The target is a tetratricopeptide repeat protein from Brachyspira, possibly a single domain of it: CNLGQYEEAIKDYNKTMELDHNESSDVYNNRGIAKYNLGQHEEAIKDYNKAIELNPNESAAYNNRGAAKKKLGQYEDALKDCKNALELCPNDKLFKENIKNIQNQYGLR

The starting binder is a nanobody, with residues numbered sequentially rather than by an antibody scheme: EVQLQASGGGLVQAGGSLRLSCAASRSISRINIMGWYRQAPGKQRELVASILSNGDTIYPDSVKGRFAISRDNAENTVYLQMNSLKPEDTAVYYCNTQRSVTDQFWGQGTQVTVSS

This is the structural model for those sequences.
């Protein structure tokens, strides 16, 4: 048994799976945005959930899910998602503006 | 930061076709989502076609089978082929690029008028 070749093949497979997960996360996130644009906010959230499952560090997916939740009147959950997006990407001006708008308009902290 | 210019609108008889073009001021190869929207007088702007970075396309039922979005990364241009046009397709058509539901850029619109 050639353990060296086996270990090298495992490393290549793991790297390939990591790339597949990130690409799949982007596909779900983008599909969610398109569903959001169609007004299908609940279906968009399902896609954003899958994007986050595949890449928990995808700050855009949290921000997008927050926007969909805001459309559904789920303002506290929307704020949590926007804050998660900002925590992942602290200098993002849009995430900061989204949080401020929700807090001011709907009286949340 | 991308600037978008839509063109190709005009007057067409019902049943006819038009092809809209949306030229981008810089490369569109890394843009996640590009789309076409329309707004008729007194109505809200609505999506009519999206094309994702992986080439997938999405359409509302109202235009499915009649409209086709495509992109040409070498020309930095997105197209909307509109076939079997109906008077209810009359609207100003806008293209956009989008990175998130809140991060998007719009082009100037082009008028499409479909006479019966």
């Amino acid at each position: 048994c050639n353990l060296g070749q086996y270990e090298e093949a495992i490393k290549d497979y793991n790297k390939t799976m990591e790339l597949d997960h990130n690409e799949s996360s982007d596909v779900y996130n983008n599909r969610g945005i398109a569903k959001y644009n169609l007004g299908q906010h609940e279906e968009a959230i399902k896609d954003y959930n899958k994007a986050i499952e595949l890449n928990p560090n995808e700050s855009a997916a949290y921000n997008n899910r927050g926007a969909a939740k805001k459309k559904l009147g789920q303002y506290e959950d929307a704020l949590k998602d926007c804050k998660n997006a900002l925590e992942l990407c602290p200098n993002d001006k849009l995430f900061k503006e989204n949080i401020k708008n929700i807090q001011n308009q709907y009286g949340l902290r | 930061e991308v600037q978008l210019q839509a063109s190709g609108g005009g007057l067409v008889q019902a049943g006819g076709s038009l092809r809209l073009s949306c030229a981008a001021s810089r490369s569109i190869s890394r843009i996640n989502i590009m789309g076409w929207y329309r707004q008729a007088p007194g109505k809200q702007r609505e999506l009519v076609a999206s094309i994702l970075s992986n080439g997938d396309t999405i359409y509302p039922d109202s235009v499915k089978g009649r409209f086709a979005i495509s992109r040409d990364n070498a020309e930095n241009t997105v197209y909307l082929q509109m076939n079997s046009l109906k008077p209810e397709d009359t609207a100003v058509y806008y293209c956009n690029t989008q990175r998130s539901v809140t991060d998007q850029f719009w082009g100037q619109g082009t008028q499409v008028t479909v006479s019966s």

All structures and binding outcomes here are computed predictions, not laboratory measurements.

What happens when the binder's Ile33, in CDR1, is mutated to Phe? Computed binding goes down. The isoleucine rests against the target's Asn30 and Ile33, whereas the variant cannot be placed reliably, leaving the cause unclear. The starting design remains the template, the best design so far and the base for the next variant.

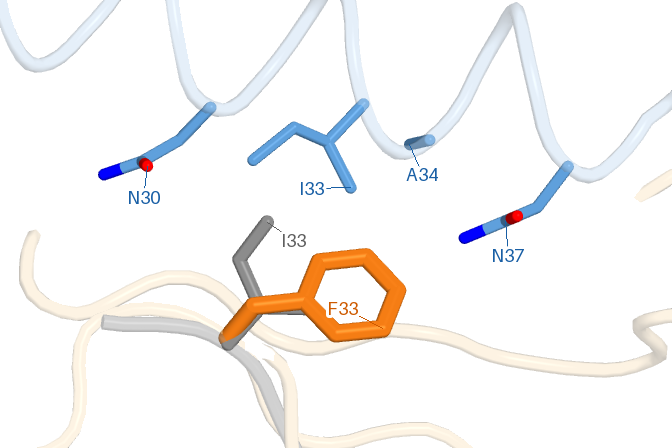
Ile33 to Phe beside target Asn30, Ile33, Ala34 and Asn37, with the old side chain gray, the new one orange and target residues blue. Throughout, dashed lines are the polar contacts of just the one model drawn; some don't hold up in repeat predictions, and the text doesn't count them.

How does Leu52 to His, in the binder's CDR2, fare? The predicted effect is negative. Leucine lies against the target's Asn30, and with histidine no dependable binding arrangement emerges. A polar ring may be a poor substitute for a flexible, nonpolar side chain here.

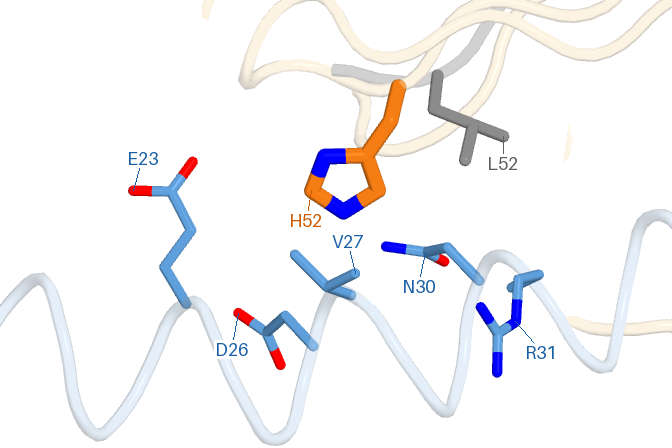
Leu52 to His near target Asp26, Val27, Asn30 and Arg31.

What about Ile58 to Leu, also in CDR2? Computed binding holds about level, so the template keeps isoleucine. Either isomer covers the target's Ala34 and Leu38, suggesting that this nonpolar patch tolerates a change in branching.

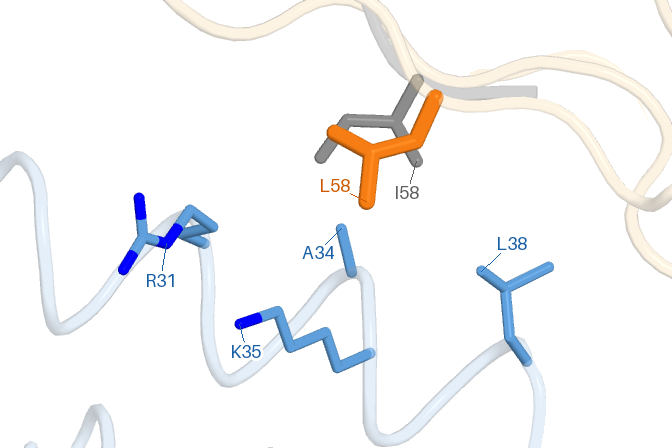
Ile58 to Leu with target Arg31, Ala34, Lys35 and Leu38.

And if the binder's Ile58 goes to Lys? Computed binding goes down, and the variant has no trustworthy placement. A positive charge probably suits the target's Ala34 and Leu38 less well than a hydrocarbon does, particularly with target Arg31 nearby.

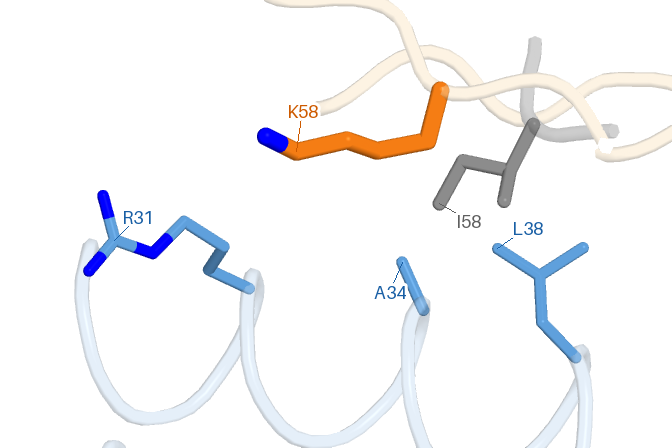
Ile58 to Lys with target Arg31, Ala34 and Leu38.

What comes of pairing Ile31 to Thr in CDR1 with Thr102 to Asn in CDR3? The predicted effect is positive, and this variant becomes the template. Where Ile31 had no consistent contact, Thr31 meets the target's Asp26 and forms a backbone hydrogen bond with its Asn30. Asn102 keeps the hydrogen bond to target Asn63, adds one to Asn98 and leans on Leu94.

Elsewhere, the binder's Ser53 gains hydrogen bonds to target Asn30 and the binder's Ile33 reaches Ala34, although Val101 loses Ala67. Polar partners plausibly suit this asparagine-rich surface, but neither mutation can be credited alone.

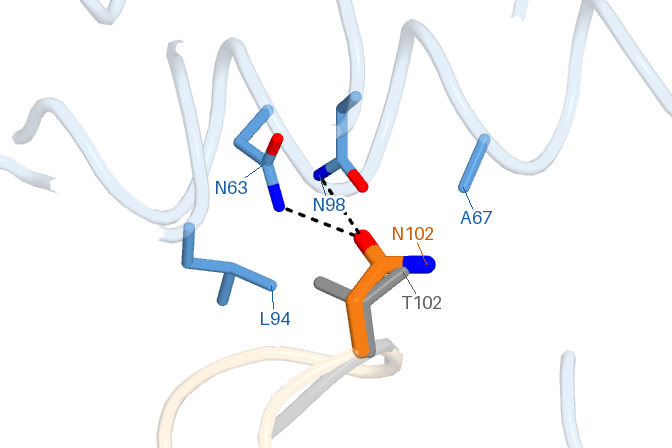
Thr102 to Asn among target Asn63, Ala67, Leu94 and Asn98.

How does the binder respond to Asn54 to Leu, in CDR2? Computed binding goes down sharply. Asn54 sits against the target's Val27, so a nonpolar replacement might seem natural, yet the variant finds no convincing position. Asparagine may help shape the loop, though the contacts do not establish this.

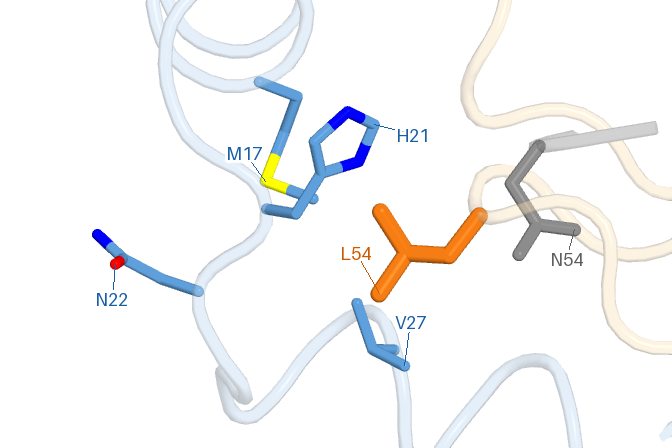
Asn54 to Leu near target Met17, His21, Asn22 and Val27.

What does Ser50 to Arg do in the same binder loop? Its predicted effect is strongly negative, and the model cannot dock the variant with confidence. Serine only grazes the target's Ala34, but the gap probably cannot hold a long, charged side chain.

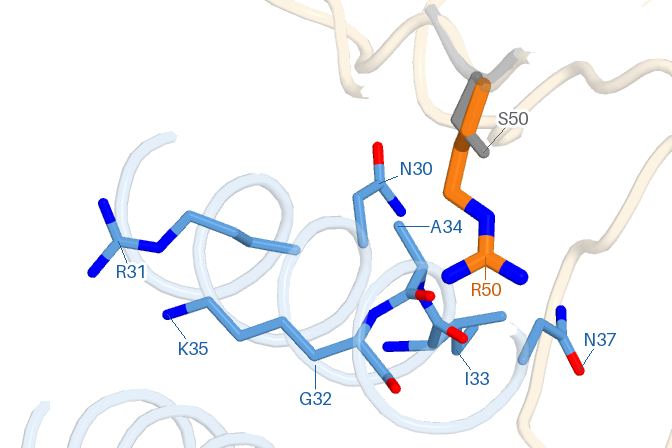
Ser50 to Arg, with the variant laid onto the template's pose, beside target Asn30, Arg31, Ile33, Ala34 and Asn37.

Suppose the binder's Leu52 goes to Thr: what follows? Computed binding goes down. In this template leucine spans the target's Asn30 and Arg31, while the shorter threonine reaches only Asn30. The binder shifts, its Ile58 trading target Arg31 for Leu38. Its Ser53 loses the backbone hydrogen bond to Asn30, and its Asn102 loses the bond to Asn98. Leucine's reach seems to help seat the wider interface.

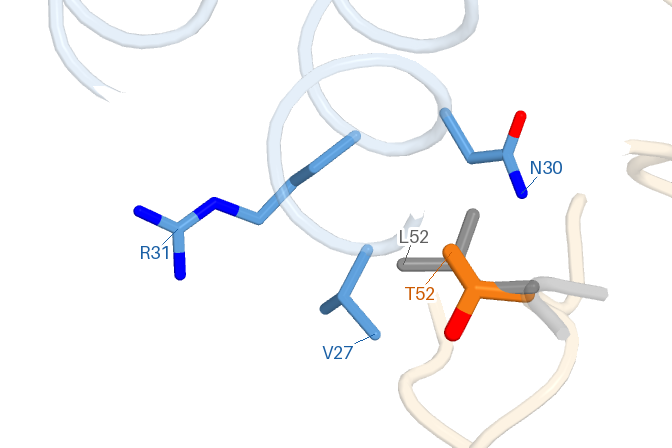
Leu52 to Thr with target Val27, Asn30 and Arg31.

What does the binder's Ile33 to Phe do now that Thr31 and Asn102 are present? This time computed binding goes up, and Phe33 joins the template. Both side chains touch the target's Asn30, Ile33 and Ala34, so no new partner explains the gain. The reversal suggests that the effect depends on the surrounding binder residues.

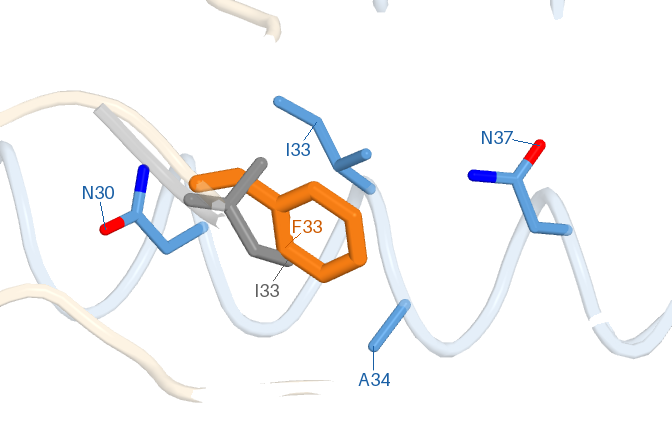
Ile33 to Phe with target Asn30, Ile33, Ala34 and Asn37.

How do Ser50 to Thr and Asn54 to Gln fare together in CDR2? The predicted effect is heavily negative. The template's serine brushes target Ala34 and its asparagine meets Val27, but the variant's placement is uncertain. Each mutation adds just a carbon, hinting at a tight fit, though either could be responsible.

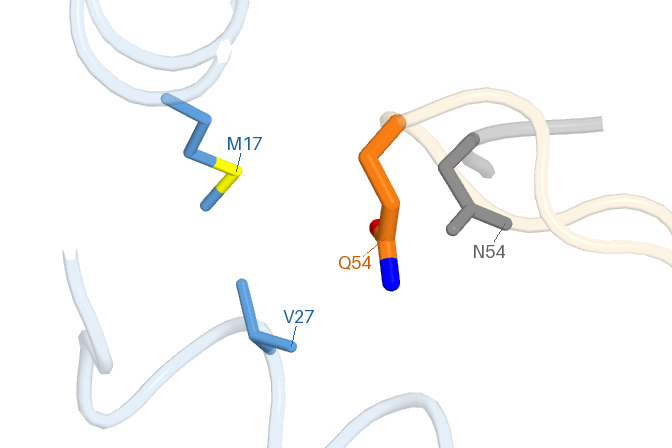
Asn54 to Gln near target Met17 and Val27.

What is the result of Leu52 to Tyr in the binder? Computed binding goes down steeply, with no credible arrangement of the complex. The space leucine occupies against the target's Asn30 and Arg31 may not accept a broad, rigid ring.

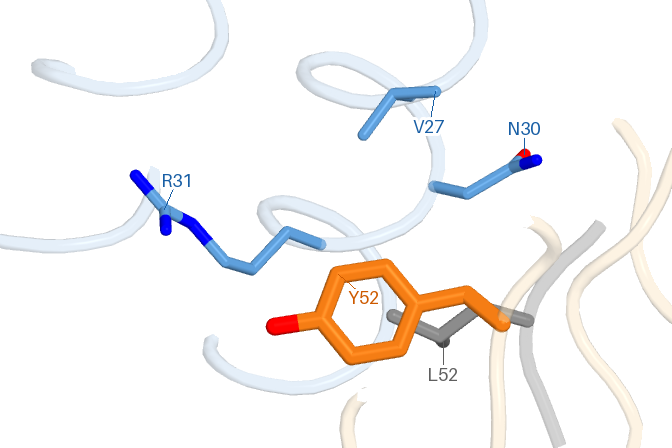
Leu52 to Tyr with target Val27, Asn30 and Arg31.

What if the binder's Phe33 goes to Tyr? The predicted effect is negative. The ring still contacts the target's Asn30, Ile33 and Ala34, so the partners offer no explanation. Possibly the added hydroxyl is partly buried without a hydrogen bond to compensate.

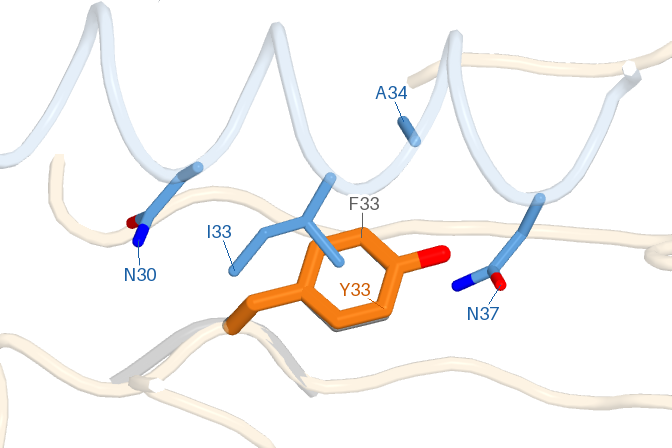
Phe33 to Tyr with target Asn30, Ile33, Ala34 and Asn37.

And what of Phe33 to Gly? Computed binding is essentially unchanged, and the template retains Phe33. Glycine gives up the target's Ile33 and Ala34 and only skims Asn30, while the binder's Ser100 gains a hydrogen bond to target Asn63. That bond may offset the lost packing; in any case, the ring appears dispensable.

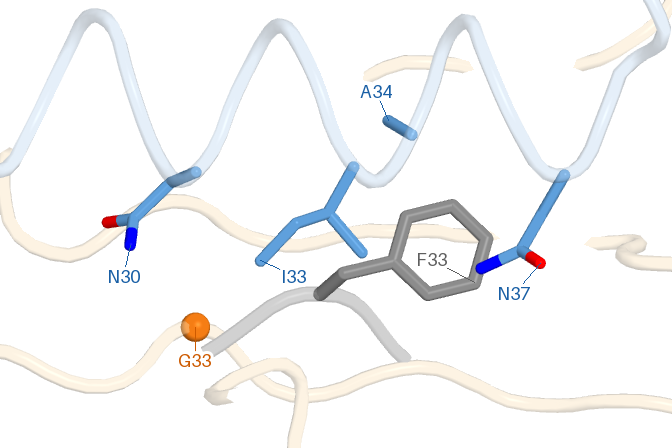
Phe33 to Gly with target Asn30, Ile33, Ala34 and Asn37.

How does Asp103 to Asn, in the binder's CDR3, turn out? Computed binding goes up, and the mutation is carried forward. The template's aspartate has no stable contact, and asparagine makes only a glancing one with the target's Leu94. So faint a contact explains little, but a neutral amide may sit more comfortably than a charge beside leucine.

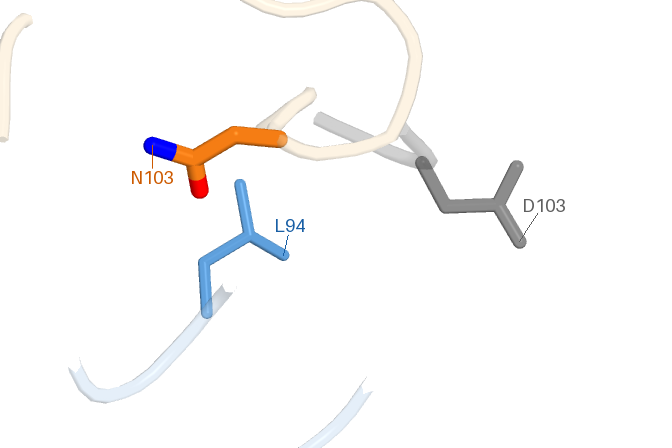
Asp103 to Asn beside target Leu94, with the old binder laid onto the new pose.

What happens with Thr31 to Glu in CDR1 plus Val101 to Tyr in CDR3? The pair has a large negative predicted effect. Glu31 loses threonine's contact with target Asp26, perhaps through charge repulsion, along with the backbone hydrogen bond to Asn30, which it now scarcely reaches. Tyr101 keeps target Tyr36 and the backbone bond to Asn64, adding contact with Ala67 and a hydrogen bond to Asn98, but it loses valine's packing against target Ile33 and Asn64.

The binder's Ser53 and Gln98 also lose their hydrogen bonds to target Asn30 and Asn37, respectively. The losses seem to outweigh the gains, though the blame cannot be divided between the mutations.

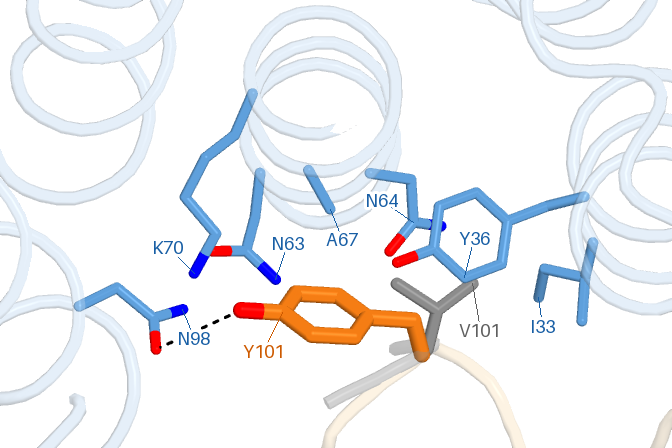
Val101 to Tyr among target Ile33, Tyr36, Asn64, Ala67 and Asn98.

What follows from Leu52 to Phe in CDR2 together with Asn103 to Asp in CDR3? Computed binding goes far down, and the model settles on no reliable complex. The variant puts a ring where leucine met the target's Asn30 and Arg31, and restores the charge near its Leu94. Given the earlier variants at these positions, both mutations may contribute.

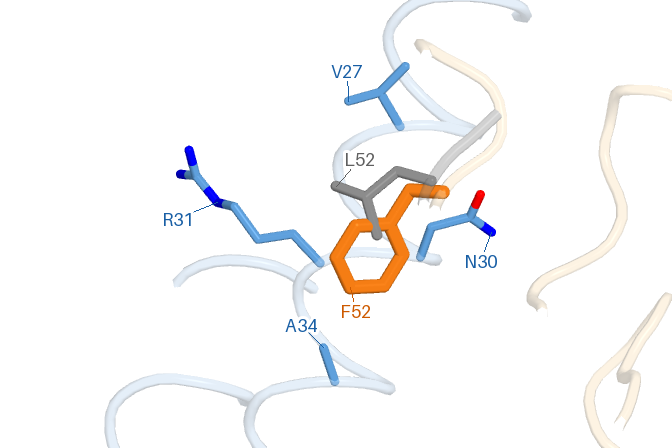
Leu52 to Phe, with the variant laid onto the template's pose, beside target Val27, Asn30, Arg31 and Ala34.

The best design overall carries Ile31 to Thr, Ile33 to Phe, Thr102 to Asn and Asp103 to Asn. Its computed binding is far above that of the start, with moderate confidence in the modelled interface.

Its sequence is: EVQLQASGGGLVQAGGSLRLSCAASRSISRTNFMGWYRQAPGKQRELVASILSNGDTIYPDSVKGRFAISRDNAENTVYLQMNSLKPEDTAVYYCNTQRSVNNQFWGQGTQVTVSS

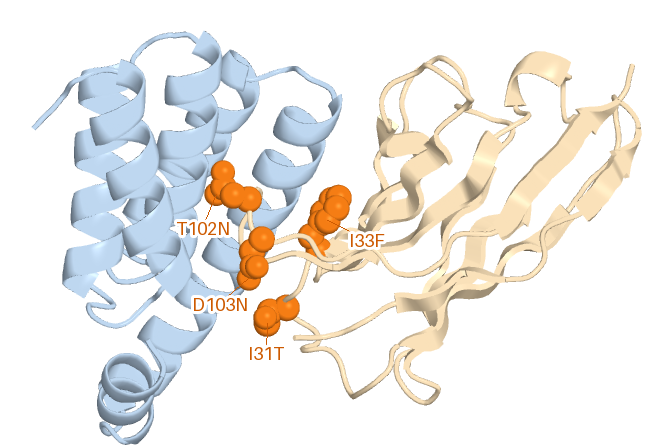
The whole final complex, with the target pale blue, the binder pale orange and side chains that differ from the start as orange spheres.

Against this mostly helical surface, the predictions favor compact polar residues that hydrogen-bond to the target's asparagines: binder Thr31 and Ser53 to Asn30, and Asn102 to Asn63. Binder Tyr37 and Gln98 bond to target Asn37, while Arg99 forms salt bridges with Asp26 and Glu58, though these were never varied. Nonpolar packing comes from binder Leu52 against Asn30 and Arg31, Ile or Leu at 58 against Ala34, Val101 against Ile33 and Tyr36, and the framework's Leu47 and Pro60 against Leu38.

The predictions also favor keeping the binder's Ser50 and Asn54, a neutral Asn at 103 and, once Thr31 and Asn102 are present, Phe or Gly at 33. They count against rings or threonine at 52, arginine at 50, leucine at 54, lysine at 58, tyrosine at 33, and Glu31 combined with Tyr101.